Scientist: The target is methylated-DNA--protein-cysteine methyltransferase.

Target sequence: MYFANYESPIGVYKMVSDGQALTGLYHVSDPKGEKIECTDKQELPIFKQVRAWLDAYFAGQNPTIETLPLHLEGTPFQKEVWNALLQVEYGQLATYGDLAKVIASHRGLKRMSSQAVGHALGKNPIPVIVPCHRIVGANGNLTGYTGGLDIKTYLLKLEGVQMDTLHYPKKK

Starting minibinder: MTWEEFEKKYLKKAKEYAKENGLEDIYEKAKEMFIKDEGGEYSEDDAEDFFQFLKVLIEDELKKR

The two are predicted to dock like this:
Amino acid sequence: MYFANYESPIGVYKMVSDGQALTGLYHVSDPKGEKIECTDKQELPIFKQVRAWLDAYFAGQNPTIETLPLHLEGTPFQKEVWNALLQVEYGQLATYGDLAKVIASHRGLKRMSSQAVGHALGKNPIPVIVPCHRIVGANGNLTGYTGGLDIKTYLLKLEGVQMDTLHYPKKK
Amino acid sequence: MTWEEFEKKYLKKAKEYAKENGLEDIYEKAKEMFIKDEGGEYSEDDAEDFFQFLKVLIEDELKKR
Repeated sequence: MYFANYESPIGVYKMVSDGQALTGLYHVSDPKGEKIECTDKQELPIFKQVRAWLDAYFAGQNPTIETLPLHLEGTPFQKEVWNALLQVEYGQLATYGDLAKVIASHRGLKRMSSQAVGHALGKNPIPVIVPCHRIVGANGNLTGYTGGLDIKTYLLKLEGVQMDTLHYPKKK
Repeated sequence: MTWEEFEKKYLKKAKEYAKENGLEDIYEKAKEMFIKDEGGEYSEDDAEDFFQFLKVLIEDELKKR
């Protein structure tokens, strides 16, 4: 496993790769990035591709994911959720229930637990690129985000989402 | 119905399965994450949602091992 750092407007991200594909993207606030045994190799071709993608994205563009090599390691359920997540387009929102319906349909089930979907979303190894920030709760509830809701709202604003339809969750 | 009534009525087999397979901690984690705010009530539909959620947590745990 190899890593390189990316400085973004919202903090430093650790990019992680197997040498060919991106396997992780960890904000400095995410402790999972510190647990990965990896060697510094800033100049790998995959990291150049990811930097170019992130540069375009943070400049307010919608770069294509189709040419970006991603390797999403997880359970079959997690991968199914992340693949459904990739279908939520730039600047658009979906609910946990919307994704749950997609998963239920694909599995021939009457319903799927939104809590199971939400749990899988929280395990997303490549946030920003795999767009878990585009998933919200009912009635525009921002619910949560790894690294904090300030990151989530930044990404949604950047994508042109109307933020006045969204709200922070009530504190417990 | 309350969580205690719900657990007793619908989740007894799942709890026993977890105990028999060394997954009691995973069951308790699922419970903690599933429990609603004060005054929340549970129904038969919640049982299926809990089973699906528990299954996801078990899969995650077995992947780590």

Colleague: All the structures and binding outcomes here are computed, not measured.

Scientist: The first binder mutant combines p.Asp49Glu, p.Gln52Phe and p.Glu59Leu in helix 3. How does it compare with the template, the best design so far?

Colleague: It is predicted to impair binding. In the starting binder, Asp49 forms a salt bridge with target Arg111, Gln52 hydrogen-bonds to the target backbone at Arg111 and Ser113, and Glu59 only grazes target Thr75 and Phe77. The mutant cannot be placed reliably, so its contacts are unknown.

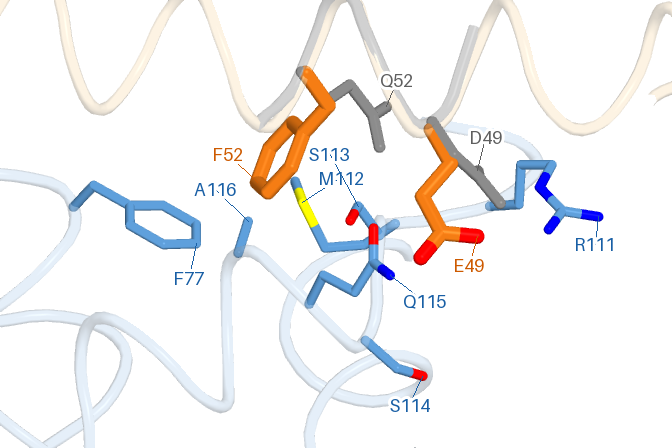
The p.Gln52Phe and p.Asp49Glu mutations are overlaid on the template's pose near target Arg111 and Ser113, with old side chains gray, new ones orange and target residues blue. These views use one predicted model apiece and draw its polar contacts as dashes; the discussion ignores those that don't recur across predictions.

Scientist: What about p.Gln52Met alone?

Colleague: That is computed to be unfavorable, with no dependable binding geometry. Methionine might preserve glutamine's packing against target Met112, but it has no amide to bond with the neighboring backbone. I infer that those hydrogen bonds help position the helix.

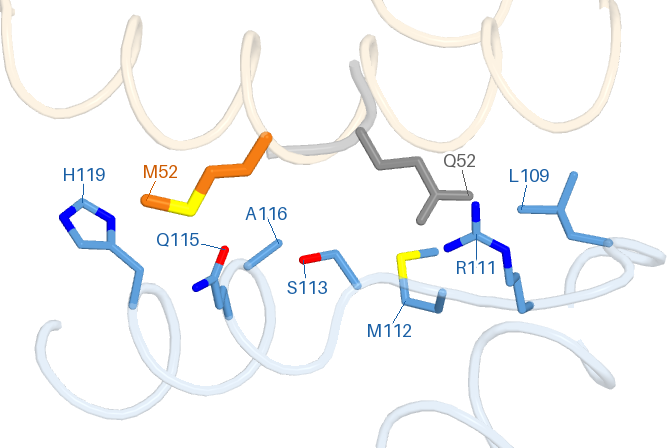
The p.Gln52Met mutation is shown beside target Arg111, Met112 and Ser113.

Scientist: And p.Asp45Trp, p.Gln52Val and p.Asp60Ser together?

Colleague: They are expected to reduce affinity, and the binder's placement is uncertain. Template Asp45 only brushes target Arg111, whereas Asp60 hydrogen-bonds to target Gln78 and His119. Serine may be too short for that role, and valine lacks glutamine's amide, but their effects cannot be separated.

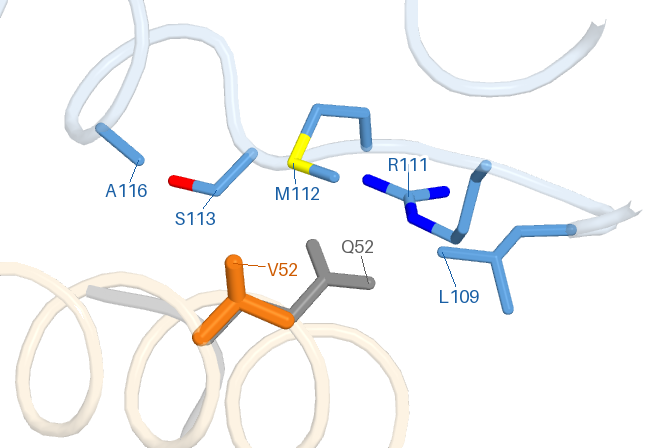
The p.Gln52Val mutation is laid onto the template's pose near target Arg111, Met112 and Ser113.

Scientist: How does the mutant with p.Phe34Asp, p.Val56Lys and p.Leu57Ile fare?

Colleague: The combination is predicted to destabilize the complex, and no trustworthy arrangement emerges. In the template, Phe34 in helix 2 rests against target Gln115, Val56 against target Phe77 and Ala116, and Leu57 against target His119. Burying a charged lysine on that nonpolar Phe77 patch could be costly.

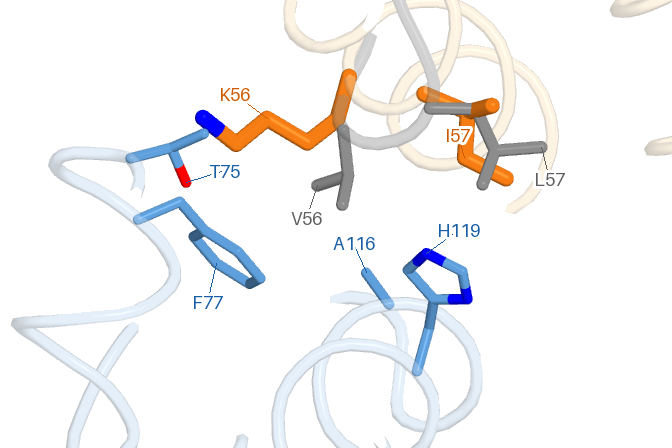
The p.Val56Lys and p.Leu57Ile mutations are superimposed on the template's pose by target Phe77, Ala116 and His119.

Scientist: What does p.Gln52Phe do by itself?

Colleague: Alone, it is predicted to impair binding, again leaving the geometry unresolved. Like methionine, phenylalanine cannot replace glutamine's hydrogen bonds to the target backbone, which suggests that hydrophobic bulk is a poor substitute here.

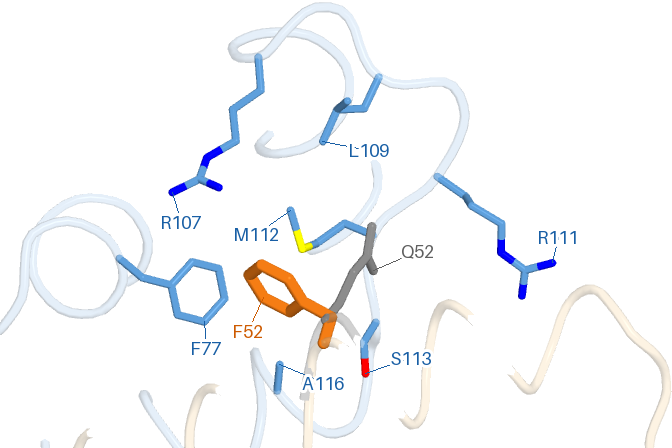
The p.Gln52Phe mutation appears with target Phe77, Arg111, Met112 and Ser113.

Scientist: Suppose Gln52 stays, and the mutations are p.Asp49Glu and p.Glu59Lys?

Colleague: The pair is computed to be unfavorable. One lengthens the acid that meets target Arg111, and the other reverses a charge near target Thr75 and Phe77. Without a reliable structure, the cause remains open.

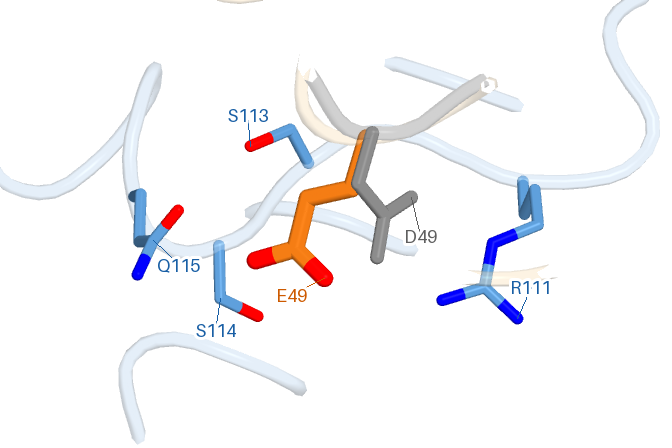
The p.Asp49Glu mutation is overlaid on the template's pose near target Arg111 and Ser113.

Scientist: What happens with p.Asp49His?

Colleague: Predicted binding is about the same, so the starting design remains the template. Aspartate's salt bridge to target Arg111 and packing against Ser113 give way to histidine lying against Arg111. The salt bridge seems replaceable, perhaps because the ring's contact compensates.

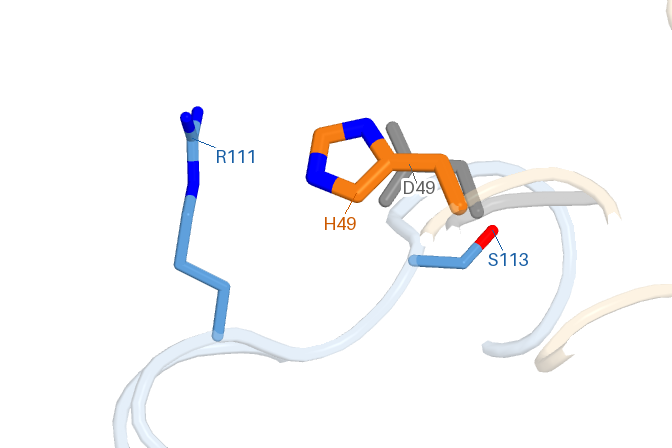
The p.Asp49His mutation is shown with target Arg111 and Ser113.

Scientist: And p.Lys63Phe, near the end of helix 3?

Colleague: This mutation is expected to enhance affinity greatly, and the mutant becomes the template. Lysine scarcely reaches the target loop of Glu73, Gly74 and Thr75, but phenylalanine settles against Gly74 and Thr75. Glycine leaves its backbone accessible, which plausibly suits a flat ring. Elsewhere, binder Asp45 and Glu48 gain packing against target Arg111.

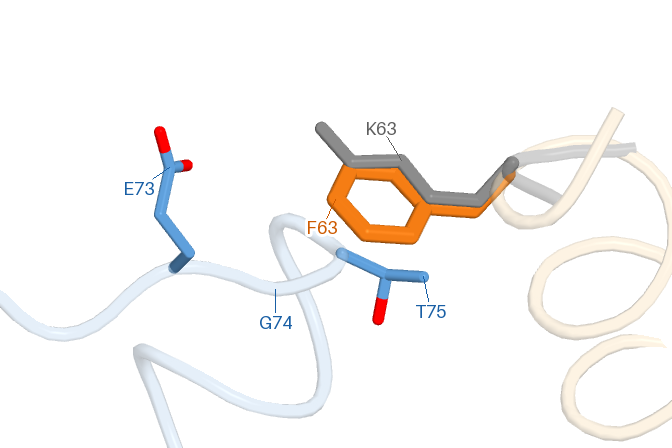
The p.Lys63Phe mutation appears beside target Glu73, Gly74 and Thr75.

Scientist: What do p.Asp25Glu and p.Glu38Asn do in helix 2?

Colleague: Together they are predicted to stabilize the complex, and both are carried forward. Position 25 has no lasting target contact either way, while Asn38 now lightly touches target Gln115. That glutamine gains hydrogen bonds with binder Asp37 and the backbone of binder Met33, and loses packing with binder Phe34. Asp37 also gives up a salt bridge to target Lys172. The benefit may come from this rearrangement, though neither mutation is isolated.

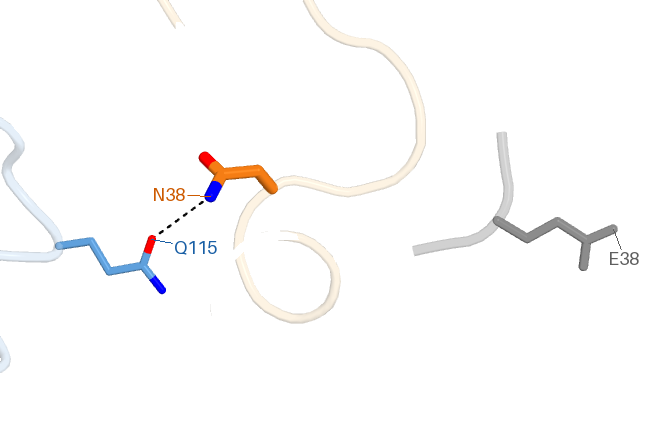
The p.Glu38Asn mutation is shown near target Gln115, with the old binder laid onto the new pose.

Scientist: How about p.Phe34Thr, p.Leu57His and p.Asp60Leu?

Colleague: That mutant is computed to be strongly unfavorable. Thr34 gains a hydrogen bond to target Gln115, and His57 still meets target His119. But Leu60 lies against target Thr75, giving up aspartate's hydrogen bonds to Gln78 and His119, and binder Val56 loses target Ala116. Leaving those polar target groups unpartnered may outweigh the gains.

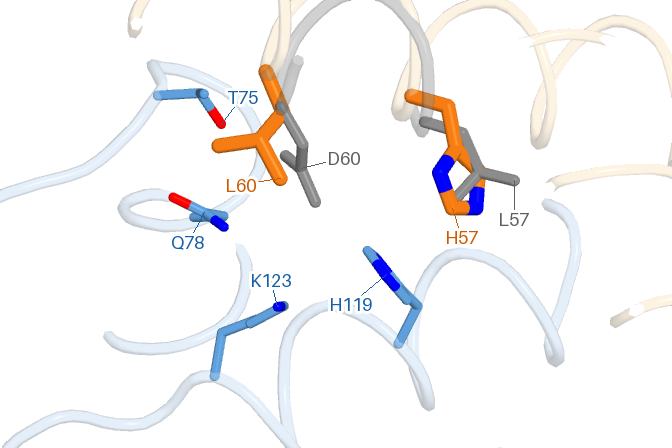
The p.Asp60Leu and p.Leu57His mutations appear with target Thr75, Gln78 and His119.

Scientist: What follows from p.Asp37Glu, p.Asp45Glu and p.Lys64Glu?

Colleague: They are predicted to improve binding, and all join the template. Lys64 has no persistent contact, whereas Glu64 forms a salt bridge with target Lys123. Glu37 keeps the packing against target Gln115 but loses the hydrogen bond, and binder positions 45 and 48 lose contact with target Arg111. The new charge pairing is the likeliest explanation, though it is not tested alone.

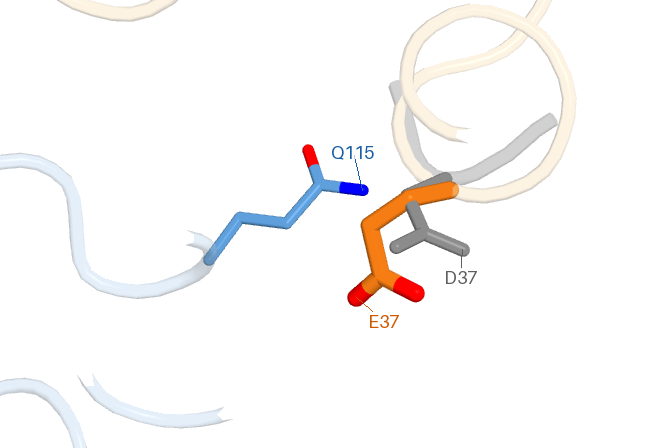
The p.Asp37Glu mutation is shown beside target Gln115.

Scientist: And the mutant with p.Gln52Tyr, p.Asp60Glu and p.Phe63Lys?

Colleague: It is expected to reduce affinity sharply. Tyr52 contacts target Leu109 and Met112 without glutamine's backbone hydrogen bonds. Glu60 keeps the bonds to target Gln78 and His119, and Lys63 stays against the target loop, adding a salt bridge to Glu73. Meanwhile, binder Met33 loses its hydrogen bond and Glu64 its salt bridge. Removing both the amide at 52 and the ring at 63 probably contributes, given the earlier single mutations.

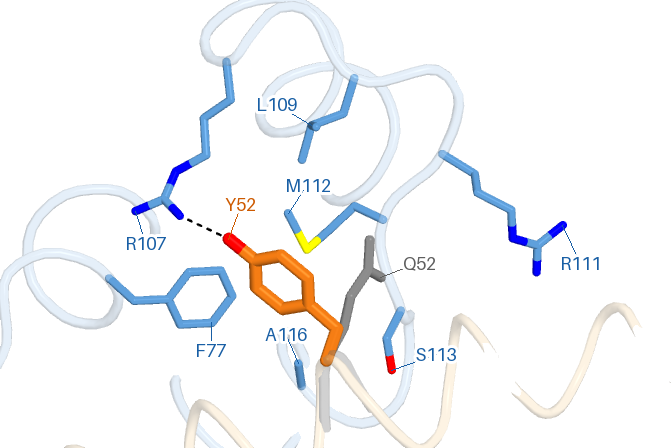
The p.Gln52Tyr mutation appears among target Leu109, Arg111, Met112 and Ser113.

Scientist: What is the effect of reversing a charge with p.Glu37Lys?

Colleague: It is computed to be roughly neutral, and the template keeps Glu37. Either side chain leans on target Gln115, so that contact appears indifferent to the sign of the charge.

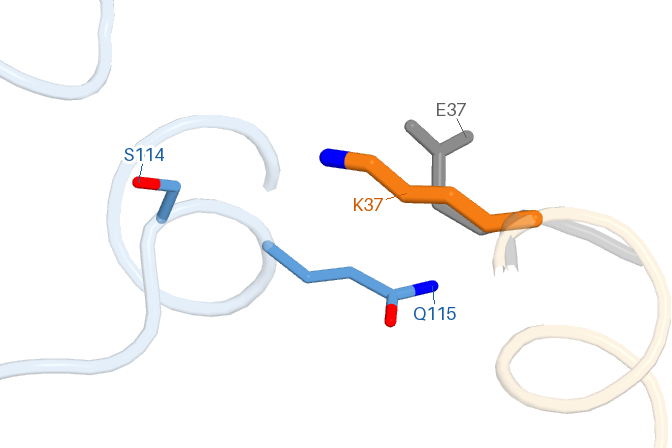
The p.Glu37Lys mutation is shown with target Ser114 and Gln115.

Scientist: What about p.Phe34Val, p.Gln52Phe and p.Phe53Val?

Colleague: This set is predicted to destabilize the complex. Position 34 remains marginal. Phe52 packs against target Phe77, Met112 and Ala116, but the backbone hydrogen bonds are gone. Where Phe53 spans target Gln115, Ala116 and His119, the smaller valine reaches only Ala116. Binder Met33 and Asn38 also lose hydrogen bonds to target Gln115, so both reduced coverage and lost polar contacts may matter.

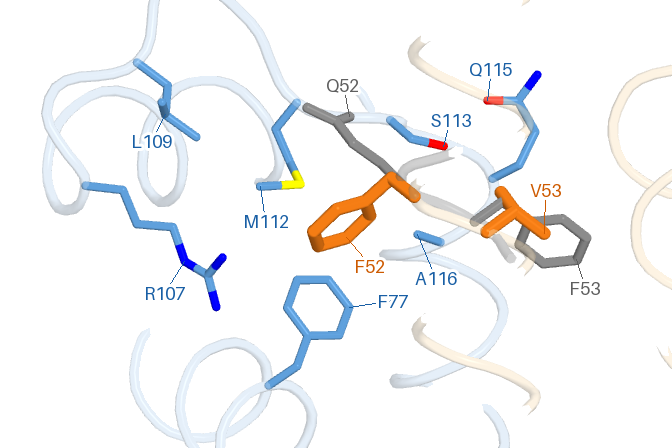
The p.Gln52Phe and p.Phe53Val mutations appear near target Phe77, Met112, Gln115 and Ala116.

Scientist: How do p.Asp49Glu and p.Gln52Leu fare together?

Colleague: They are predicted to impair binding. Glu49 retains the salt bridge to target Arg111, while Leu52 touches Arg111 and Ser113 without hydrogen bonding. Farther along, binder Phe53 and Leu57 lose target His119, and Asp60 loses its bond to target Gln78, suggesting that the helix sits differently.

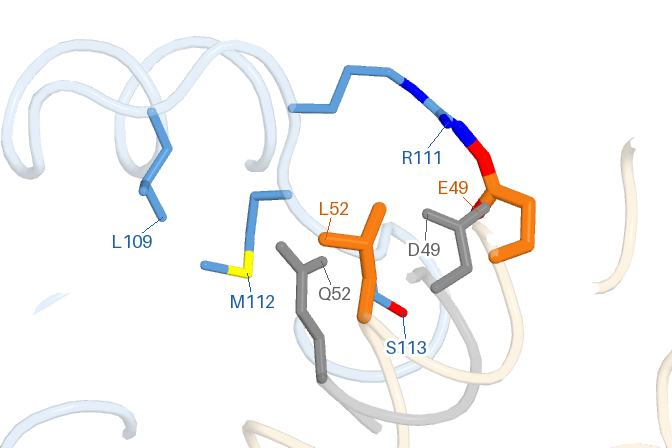
The p.Gln52Leu and p.Asp49Glu mutations are shown by target Arg111, Met112 and Ser113.

Scientist: And p.Leu57His, p.Glu59Gln and p.Glu64Lys?

Colleague: A large reduction in affinity is expected. His57 still contacts target His119, and position 59 stays peripheral, but Lys64 replaces the salt bridge with a positive charge beside target Lys123. Repulsion is a plausible contributor. Binder Val56 also loses target Ala116, as in the other His57 mutant, so histidine may share the blame.

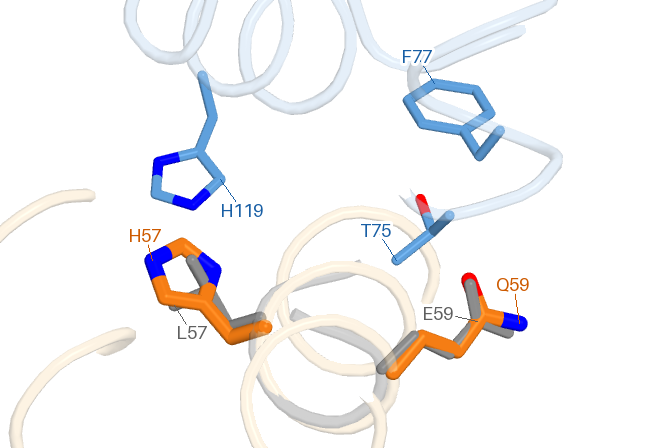
The p.Leu57His and p.Glu59Gln mutations appear with target Thr75, Phe77 and His119.

Scientist: Which design is best overall?

Colleague: The template carrying p.Asp25Glu, p.Asp37Glu, p.Glu38Asn, p.Asp45Glu, p.Lys63Phe and p.Lys64Glu. It is predicted to bind far better than the start, with a confidently modelled interface.

Its sequence: MTWEEFEKKYLKKAKEYAKENGLEEIYEKAKEMFIKENGGEYSEEDAEDFFQFLKVLIEDELFER

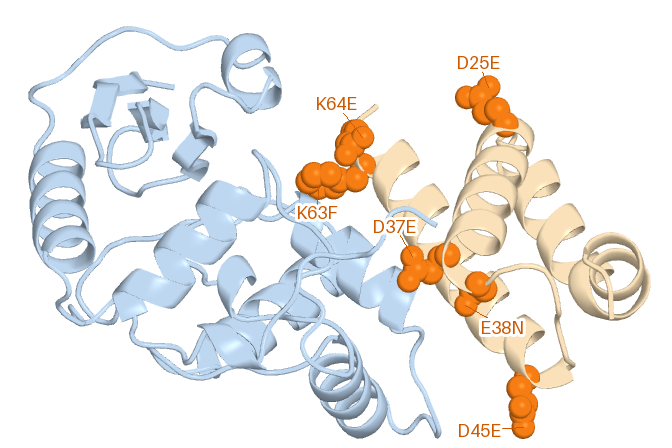
The whole final complex shows the target in pale blue and the binder in pale orange, with side chains that differ from the start as orange spheres.

Scientist: What does this target want from a binder?

Colleague: The predictions favor an interface carried by helix 3, with polar anchors around a hydrophobic center. Gln52 supplies an amide for the target backbone at Arg111 and Ser113, and Asp60 a carboxylate for target Gln78 and His119. Between them, nonpolar Phe53, Val56 and Leu57 cover target Phe77, Gln115, Ala116 and His119. Evidence for that center and for Asp60 comes only from contacts and combined mutations.

The clearest predicted gain is an aromatic ring at binder position 63, against target Gly74 and Thr75. An acid at 64 facing target Lys123 also appears favored, as do hydrogen bonds from helix 2 to target Gln115. Binder position 49 tolerates histidine, and 37 either charge. The predictions argue against trading Gln52 for a hydrophobic residue and, more tentatively, against shrinking Phe53, putting lysine at 56 or histidine at 57, removing the acid at 60, or placing a positive charge at 64.